# Antibody Fv mutants against a Filimonas HTH protein

The target was a Cro/C1-type HTH DNA-binding domain-containing protein from Filimonas.

Target sequence: MSAGKAKADRGGRNRQKLSYLKAEFEAERITSWNQVFAFYAVSTIAVDLGIHFHTFQKKVKNNRLFTLDELIRFAENINVDHRIIISFATDQVGVKRKEL

Starting Fv, numbered sequentially along each chain: VH: DVQLVESGGGLVQPGGSLRLSCTVSGISLSNQGMTWVRQAPGKGLEYIGYISRVGIAYYADSVKGRFTISKDTSKNTVYLQMNSLRAEDTAVYYCARILYRPNSLDLWGQGTLVTVSS VL: DIQMTQSPSTLSASVGDRVTITCQSSQNVHLGRYLSWYQQKPGKAPKLLIYWASNLQSGVPSRFSGSGSGTEFTLTISSLQPDDFATYYCAGVYSGPFITFGQGTKLEIK

In silico complex, binder last:
Amino acid sequence: MSAGKAKADRGGRNRQKLSYLKAEFEAERITSWNQVFAFYAVSTIAVDLGIHFHTFQKKVKNNRLFTLDELIRFAENINVDHRIIISFATDQVGVKRKEL
Amino acid sequence: DVQLVESGGGLVQPGGSLRLSCTVSGISLSNQGMTWVRQAPGKGLEYIGYISRVGIAYYADSVKGRFTISKDTSKNTVYLQMNSLRAEDTAVYYCARILYRPNSLDLWGQGTLVTVSS
Amino acid sequence: DIQMTQSPSTLSASVGDRVTITCQSSQNVHLGRYLSWYQQKPGKAPKLLIYWASNLQSGVPSRFSGSGSGTEFTLTISSLQPDDFATYYCAGVYSGPFITFGQGTKLEIK
Repeated sequence: MSAGKAKADRGGRNRQKLSYLKAEFEAERITSWNQVFAFYAVSTIAVDLGIHFHTFQKKVKNNRLFTLDELIRFAENINVDHRIIISFATDQVGVKRKEL
Repeated sequence: DVQLVESGGGLVQPGGSLRLSCTVSGISLSNQGMTWVRQAPGKGLEYIGYISRVGIAYYADSVKGRFTISKDTSKNTVYLQMNSLRAEDTAVYYCARILYRPNSLDLWGQGTLVTVSS
Repeated sequence: DIQMTQSPSTLSASVGDRVTITCQSSQNVHLGRYLSWYQQKPGKAPKLLIYWASNLQSGVPSRFSGSGSGTEFTLTISSLQPDDFATYYCAGVYSGPFITFGQGTKLEIK
């Protein structure tokens, strides 16, 4: 195992692209998973979340299938407040925020 | 239909504090991002901050650490808390709704004047 | 960091004239098209005219048009009306939620 080598490229994760994704989420410009995949590859997300690739694809098509832990860990992976990611996921399934 | 009304402006001494309010009607703040933009007399527009629909605030470097944006969804109001005020903070302060697509400010309040002077 | 420069700073024109205001960004705006134009009259709040470089905001007269992409953008008024004498601002979006305004262009009656 080579000591001292940068880890930025393993598993397809790019630190600079994730920084851009963070900025886009914070600006609330991300409205679909396809936009996420431009910055953070589908297969890499699945590995990072510990989800089989096929299962992850099913969750992308139906965000009700994500566990809260999966959404929180996704938020941690890109250094975004989890409330932003949870809001993004609920938007995908058409859940409206209750007004009081 | 949707209206934004700023209030709380006035005269304040250097080093003082002031809280501005932006009261929103016709739409719920729970699904809206809101911005604060200021304009010094005879000068251009300066973006000072943004609060997301989930309540996370972001600031321009010129006010970071001195200003705080918050919201109270039960009162449908966004606040700008301004501390450690300086003469260069003298401006008309506007709140504006930001549309996430296209990140434009489609609706503005009328503004409230803050004067920082001895 | 990011600079948004408008030209000219002041423009004198007559009713009926075609006028052009240019906005130059020090770096690409988001997706090359996240650029808006605002009109402001004395004592009033700004009003959105154009979004996404070329899209006309609802209720804005069709004599207003926008063009450009990337770093250079243009607002055009095809036939100037008395109501159009105002100050115009471009505003760009880059990375993150911040908006950067140009310094403004004052359009005055000749």

All structures and effects here came from computational prediction, and none was confirmed by experiment.

## 1. Heavy S52F and Y100F, light Y94N and G96S

Heavy Tyr100 (CDR-H3) rested against target Glu28, which heavy Ser52 (CDR-H2) grazed. Light Tyr94 and Gly96 (CDR-L3) made backbone hydrogen bonds with target Arg29. The mutant was predicted to bind more weakly and was dropped. No reliable pose emerged, leaving the cause open.

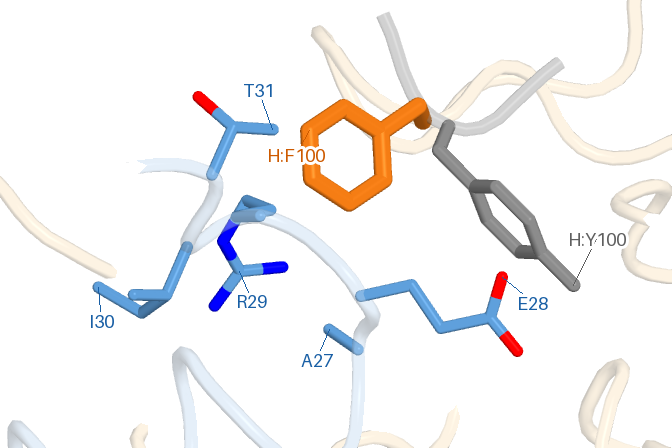
Heavy Y100F near target Glu28 and Arg29, with the old side chain gray, the new one orange and target residues blue. Each close-up shows one of several predicted models, with close polar atoms joined by dashes; the text follows the consensus of the predictions, so the two can differ.

## 2. Heavy Y100F and L105P

In CDR-H3, Tyr100 lay against target Glu28, while Leu105 had no lasting contact. Predicted binding tightened, making this the template. Phe100 kept the packing and Pro105 stayed clear of the target. Heavy Tyr50 gained a hydrogen bond to target Glu28, and heavy Asn103 one to the target's Ala27 backbone. The loop may have settled differently, though neither mutation could be credited alone.

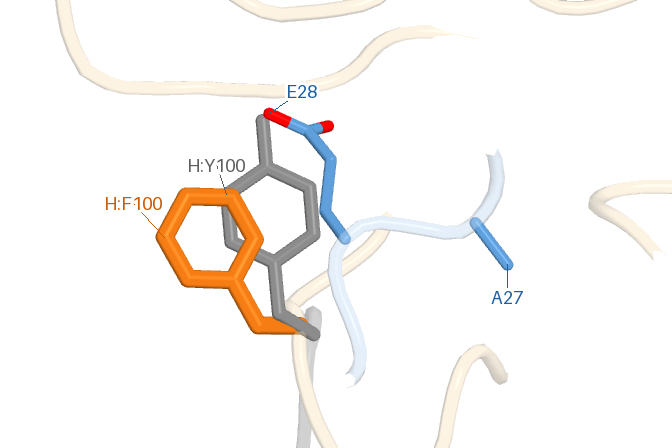
Heavy Y100F beside target Ala27 and Glu28.

## 3. Heavy Y50L, Y58N and R101T, light Y34F

Heavy Tyr50 hydrogen-bonded to target Glu28, heavy Tyr58 leaned on target Glu26, and light Tyr34 on target Arg29. Heavy Arg101 brushed target Arg29, Thr31 and Gln35. This mutant was predicted to bind far more weakly, with no dependable pose. Replacing the interface tyrosines together probably cost both packing and hydrogen bonding.

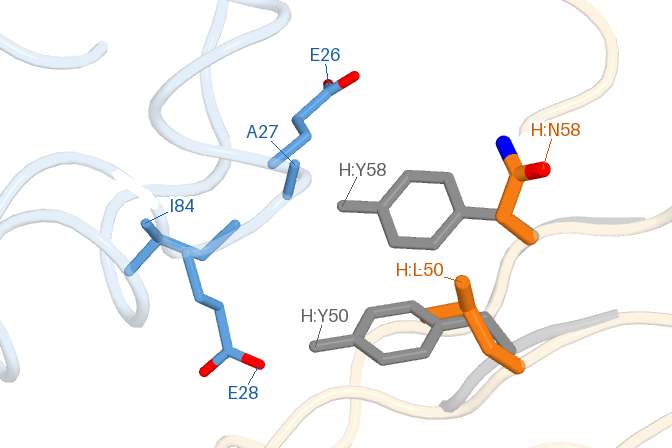
Heavy Y50L and Y58N, overlaid on the earlier pose, near target Glu26 and Glu28.

## 4. Heavy R53K

Arg53 in CDR-H2 formed salt bridges with target Glu28 and Asp91 and a hydrogen bond with target Ser87. With lysine, the Fv was predicted to bind more weakly. Lys53 still paired with Asp91 and touched Glu28, but lost the Glu28 salt bridge and the Ser87 bond. Arginine's broad guanidinium group probably spanned partners that a single amine could not.

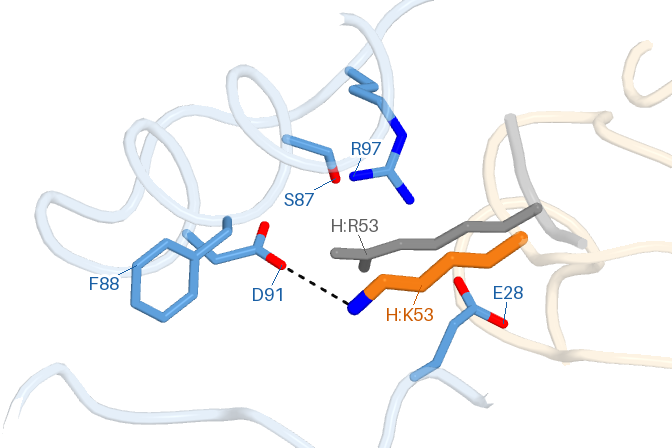
Heavy R53K among target Glu28, Ser87, Asp91 and Arg97.

## 5. Light V93E

Val93 in CDR-L3 only skimmed target Arg29. The mutant was predicted to bind more tightly and became the template. Glu93 formed a salt bridge with Arg29, and this charge pairing likely outweighed heavy Asn103's lost contacts with target Ala27 and Arg29. Light His30 and Leu31 also settled against target Tyr20.

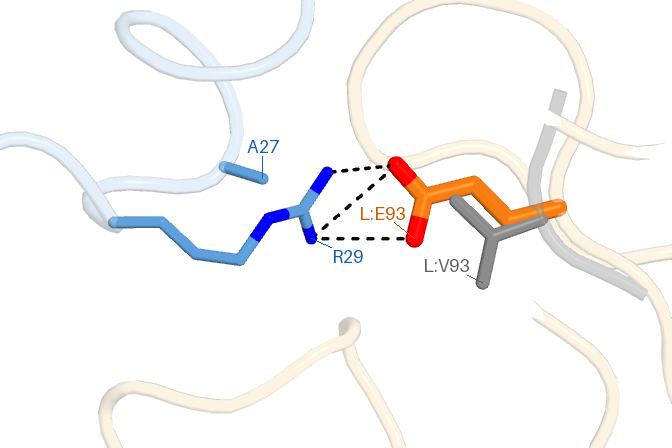
Light V93E near target Ala27 and Arg29, with the earlier binder overlaid on the new pose.

## 6. Heavy P102D

Pro102 in CDR-H3 made no persistent target contact. Aspartate weakened predicted binding, so proline stayed. Asp102 merely grazed target Arg29, forming no salt bridge. The contacts did not explain the loss, though proline may have stiffened the loop.

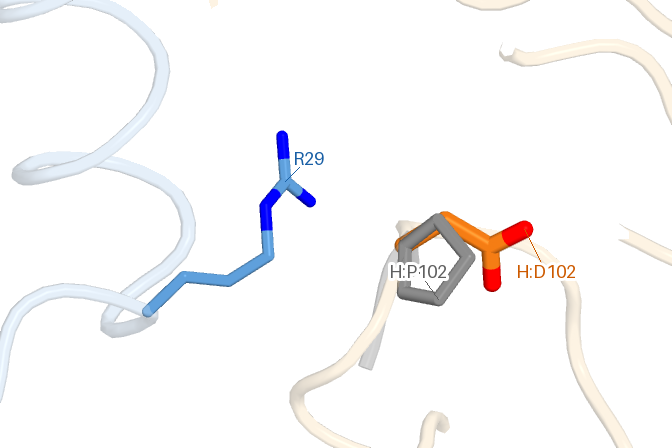
Heavy P102D near target Arg29.

## 7. Heavy R53T

Arg53 still linked target Glu28, Ser87 and Asp91, and now also made a backbone hydrogen bond with Glu28. The threonine mutant was predicted to bind much more weakly and could not be placed reliably. Short and neutral, threonine presumably lacked the reach and charge that lysine had partly preserved.

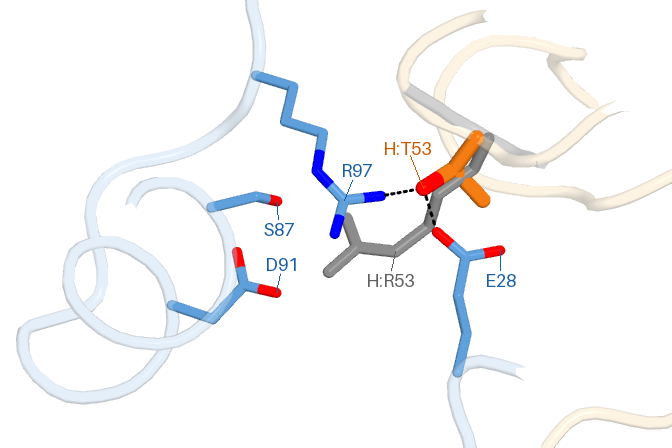
Heavy R53T with target Glu28, Ser87, Asp91 and Arg97.

## 8. Heavy S52P, Y58I and F100I, light Y34H

Heavy Ser52, heavy Tyr58 and light Tyr34 sat against target Glu28, Glu26 and Arg29, respectively. Heavy Phe100 no longer had a steady contact. Predicted binding fell sharply, and the template stood. The pose was uncertain; proline may have distorted CDR-H2, or the tyrosines may have been missed.

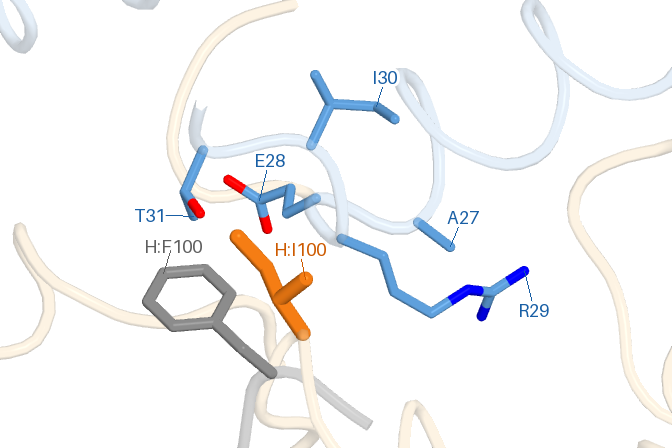
Heavy F100I, overlaid on the earlier pose, near target Ala27, Glu28 and Arg29.

## 9. Heavy F100T, light L31E

Heavy Phe100 stood off the target, whereas light Leu31 (CDR-L1) contacted target Tyr20 and Phe39. The mutant was predicted to bind about as tightly and was not kept. Thr100 also stood off, and Glu31 traded the aromatic contacts for a place near the like-charged target Glu24. New packing by light His30 and heavy Arg101 may have compensated.

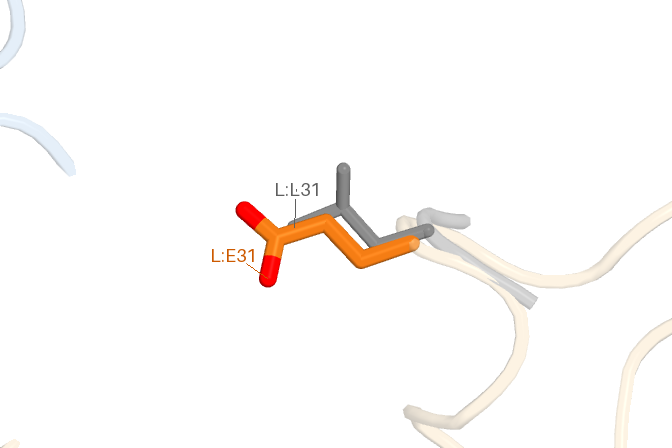
Light L31E, with the earlier binder overlaid on the new pose and no target residue close enough to draw.

## 10. Heavy S30V and V54I

Ser30 (CDR-H1) brushed target Arg97, and Val54 (CDR-H2) lightly touched target Glu28, Arg83, Ile84 and Ser87. Predicted binding was essentially unchanged, and the template remained. Val30 reached target Glu99, and Ile54 packed against target Arg83, Ile84, Ser87 and Arg97. However, heavy Arg53 lost its bonds to target Ser87 and Asp91, possibly cancelling the gain.

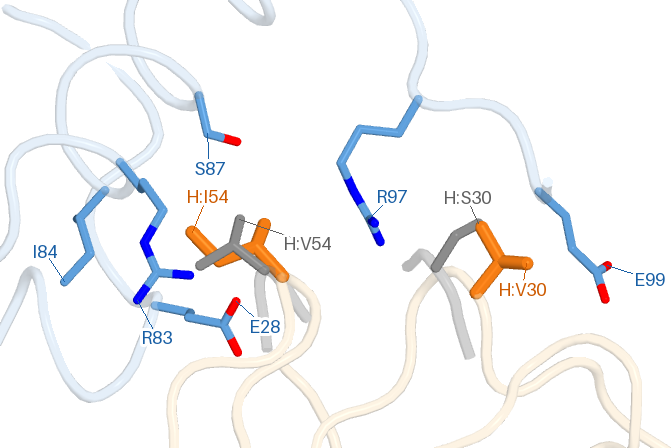
Heavy V54I and S30V near target Arg83, Ile84, Ser87, Arg97 and Glu99.

## 11. Heavy R101T

Arg101 in CDR-H3 made only glancing contact with target Arg29. With threonine, the Fv was predicted to bind more tightly, and the mutation was carried forward. Thr101 touched Arg29 just as faintly, so contacts offered no explanation. Removing a positive charge near Arg29 may have eased repulsion.

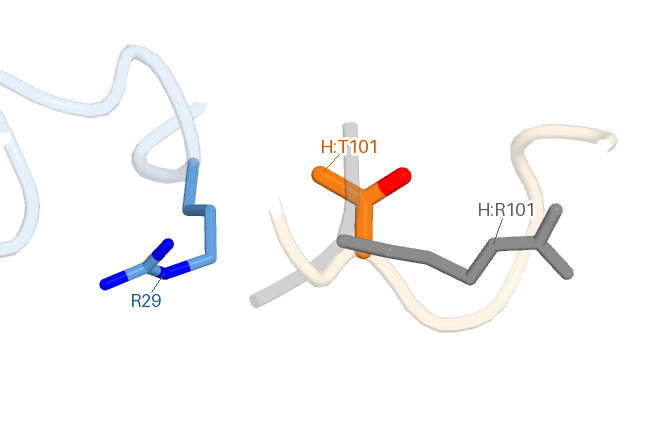
Heavy R101T near target Arg29.

## 12. Heavy S30D, G33A and Y58E, light S95A

Heavy Tyr58 rested on target Glu26. Heavy Ser30, heavy Gly33 and light Ser95 skimmed target Arg97, Glu28 and Ala23, respectively. The mutant was predicted to bind far more weakly and yielded no trustworthy pose. Glu58 could have repelled Glu26, or Ala33 crowded Glu28, but neither was tested alone.

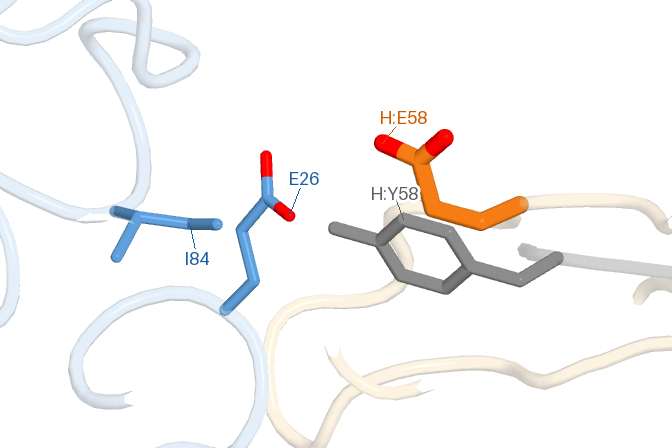
Heavy Y58E near target Glu26 and Ile84.

## 13. Heavy S30N, Q32R, I56V and S104D

Ile56 (CDR-H2) lay against target Asp81, Arg83 and Ile84, and Ser30 grazed target Arg97. Gln32 (CDR-H1) and Ser104 (CDR-H3) had no stable contacts. Tighter predicted binding made this the template. Asn30 packed against Arg97, Val56 retained Asp81 and Ile84, Arg32 brushed target Ala27 and Glu28, and Asp104 stayed clear. Heavy Gly33 gained a backbone hydrogen bond with Glu28, and heavy Val54 met Ile84. The fit probably grew closer, though no mutation was isolated.

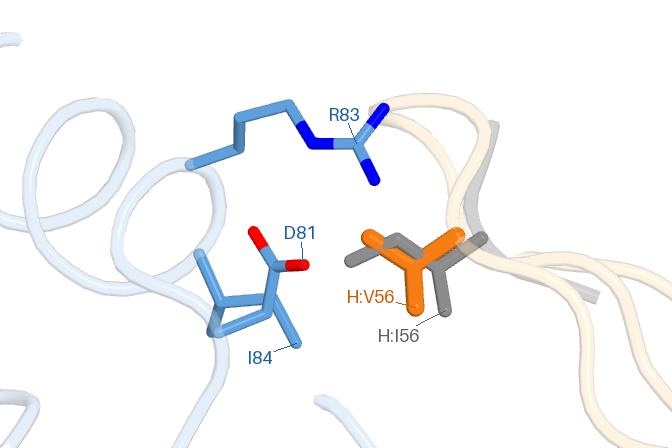
Heavy I56V beside target Asp81, Arg83 and Ile84.

## 14. Heavy S52N, V56Y, L99N and F100Q

Ser52 contacted target Glu28, Val56 target Asp81 and Ile84, and Leu99 (CDR-H3) target Ala27. Phe100 grazed target Arg29. This combination was predicted to bind much more weakly and was discarded. Asn52 and Gln100 kept similar contacts, but Asn99 left Ala27, and both Tyr56 and heavy Val54 lost Ile84. The missing hydrophobic packing was a likely cause.

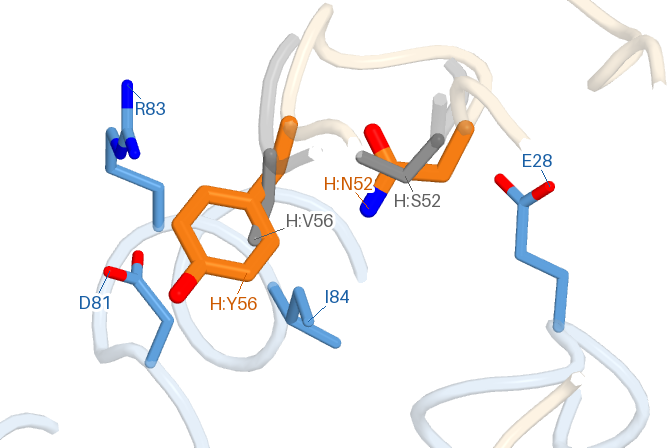
Heavy V56Y and S52N near target Glu28, Asp81 and Ile84.

## 15. Light L31Y

Leu31 in CDR-L1 sat against target Tyr20. The tyrosine mutant was predicted to bind more weakly, so leucine stayed. Tyr31 reached both Tyr20 and target Phe39, but light His30 stopped packing against target Glu24. The larger ring may have shifted its neighbor.

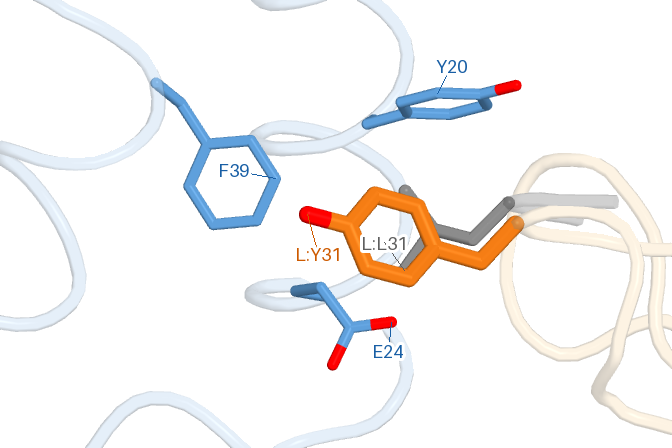
Light L31Y near target Tyr20, Glu24 and Phe39.

## Final design and target preferences

Mutant 13 was the best overall, predicted to bind far more tightly than the start, with a confidently modelled interface. It carried heavy S30N, Q32R, I56V, Y100F, R101T, S104D and L105P, plus light V93E.

Final sequence: VH: DVQLVESGGGLVQPGGSLRLSCTVSGISLNNRGMTWVRQAPGKGLEYIGYISRVGVAYYADSVKGRFTISKDTSKNTVYLQMNSLRAEDTAVYYCARILFTPNDPDLWGQGTLVTVSS VL: DIQMTQSPSTLSASVGDRVTITCQSSQNVHLGRYLSWYQQKPGKAPKLLIYWASNLQSGVPSRFSGSGSGTEFTLTISSLQPDDFATYYCAGEYSGPFITFGQGTKLEIK

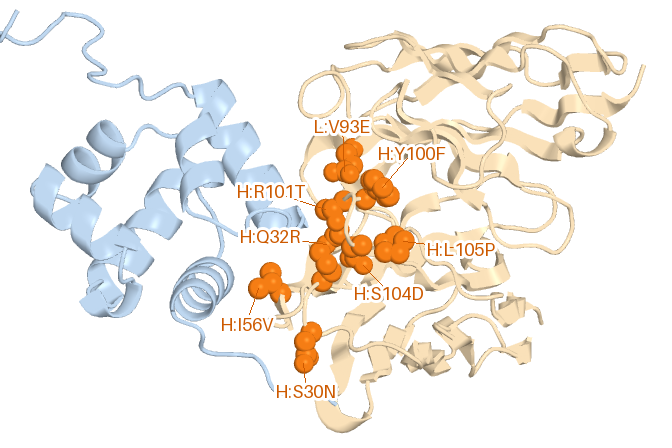
The final complex, with the target pale blue, the binder pale orange and side chains differing from the start as orange spheres.

The predictions favored an interface built around the target's Glu28–Arg29 loop. Glu28 was best served by arginine at heavy 53, which also reached target Ser87 and Asp91, supported by hydrogen bonds from heavy Tyr50 and the Gly33 backbone. Arg29 favored a carboxylate at light 93, light Tyr34 alongside, and neutral threonine over arginine at heavy 101.

Around this center, the favored design placed aliphatic side chains on the target's helices: heavy Val54 and Val56 on Ile84, heavy Leu99 on Ala27 and light Leu31 on Tyr20. Heavy Tyr58 covered target Glu26, and light His30 hydrogen-bonded to target Glu24.

The predictions argued against lysine or threonine at heavy 53, aspartate at heavy 102 and tyrosine at light 31. Replacing heavy Ser52 or Tyr58 also looked risky, although both were changed only alongside other mutations.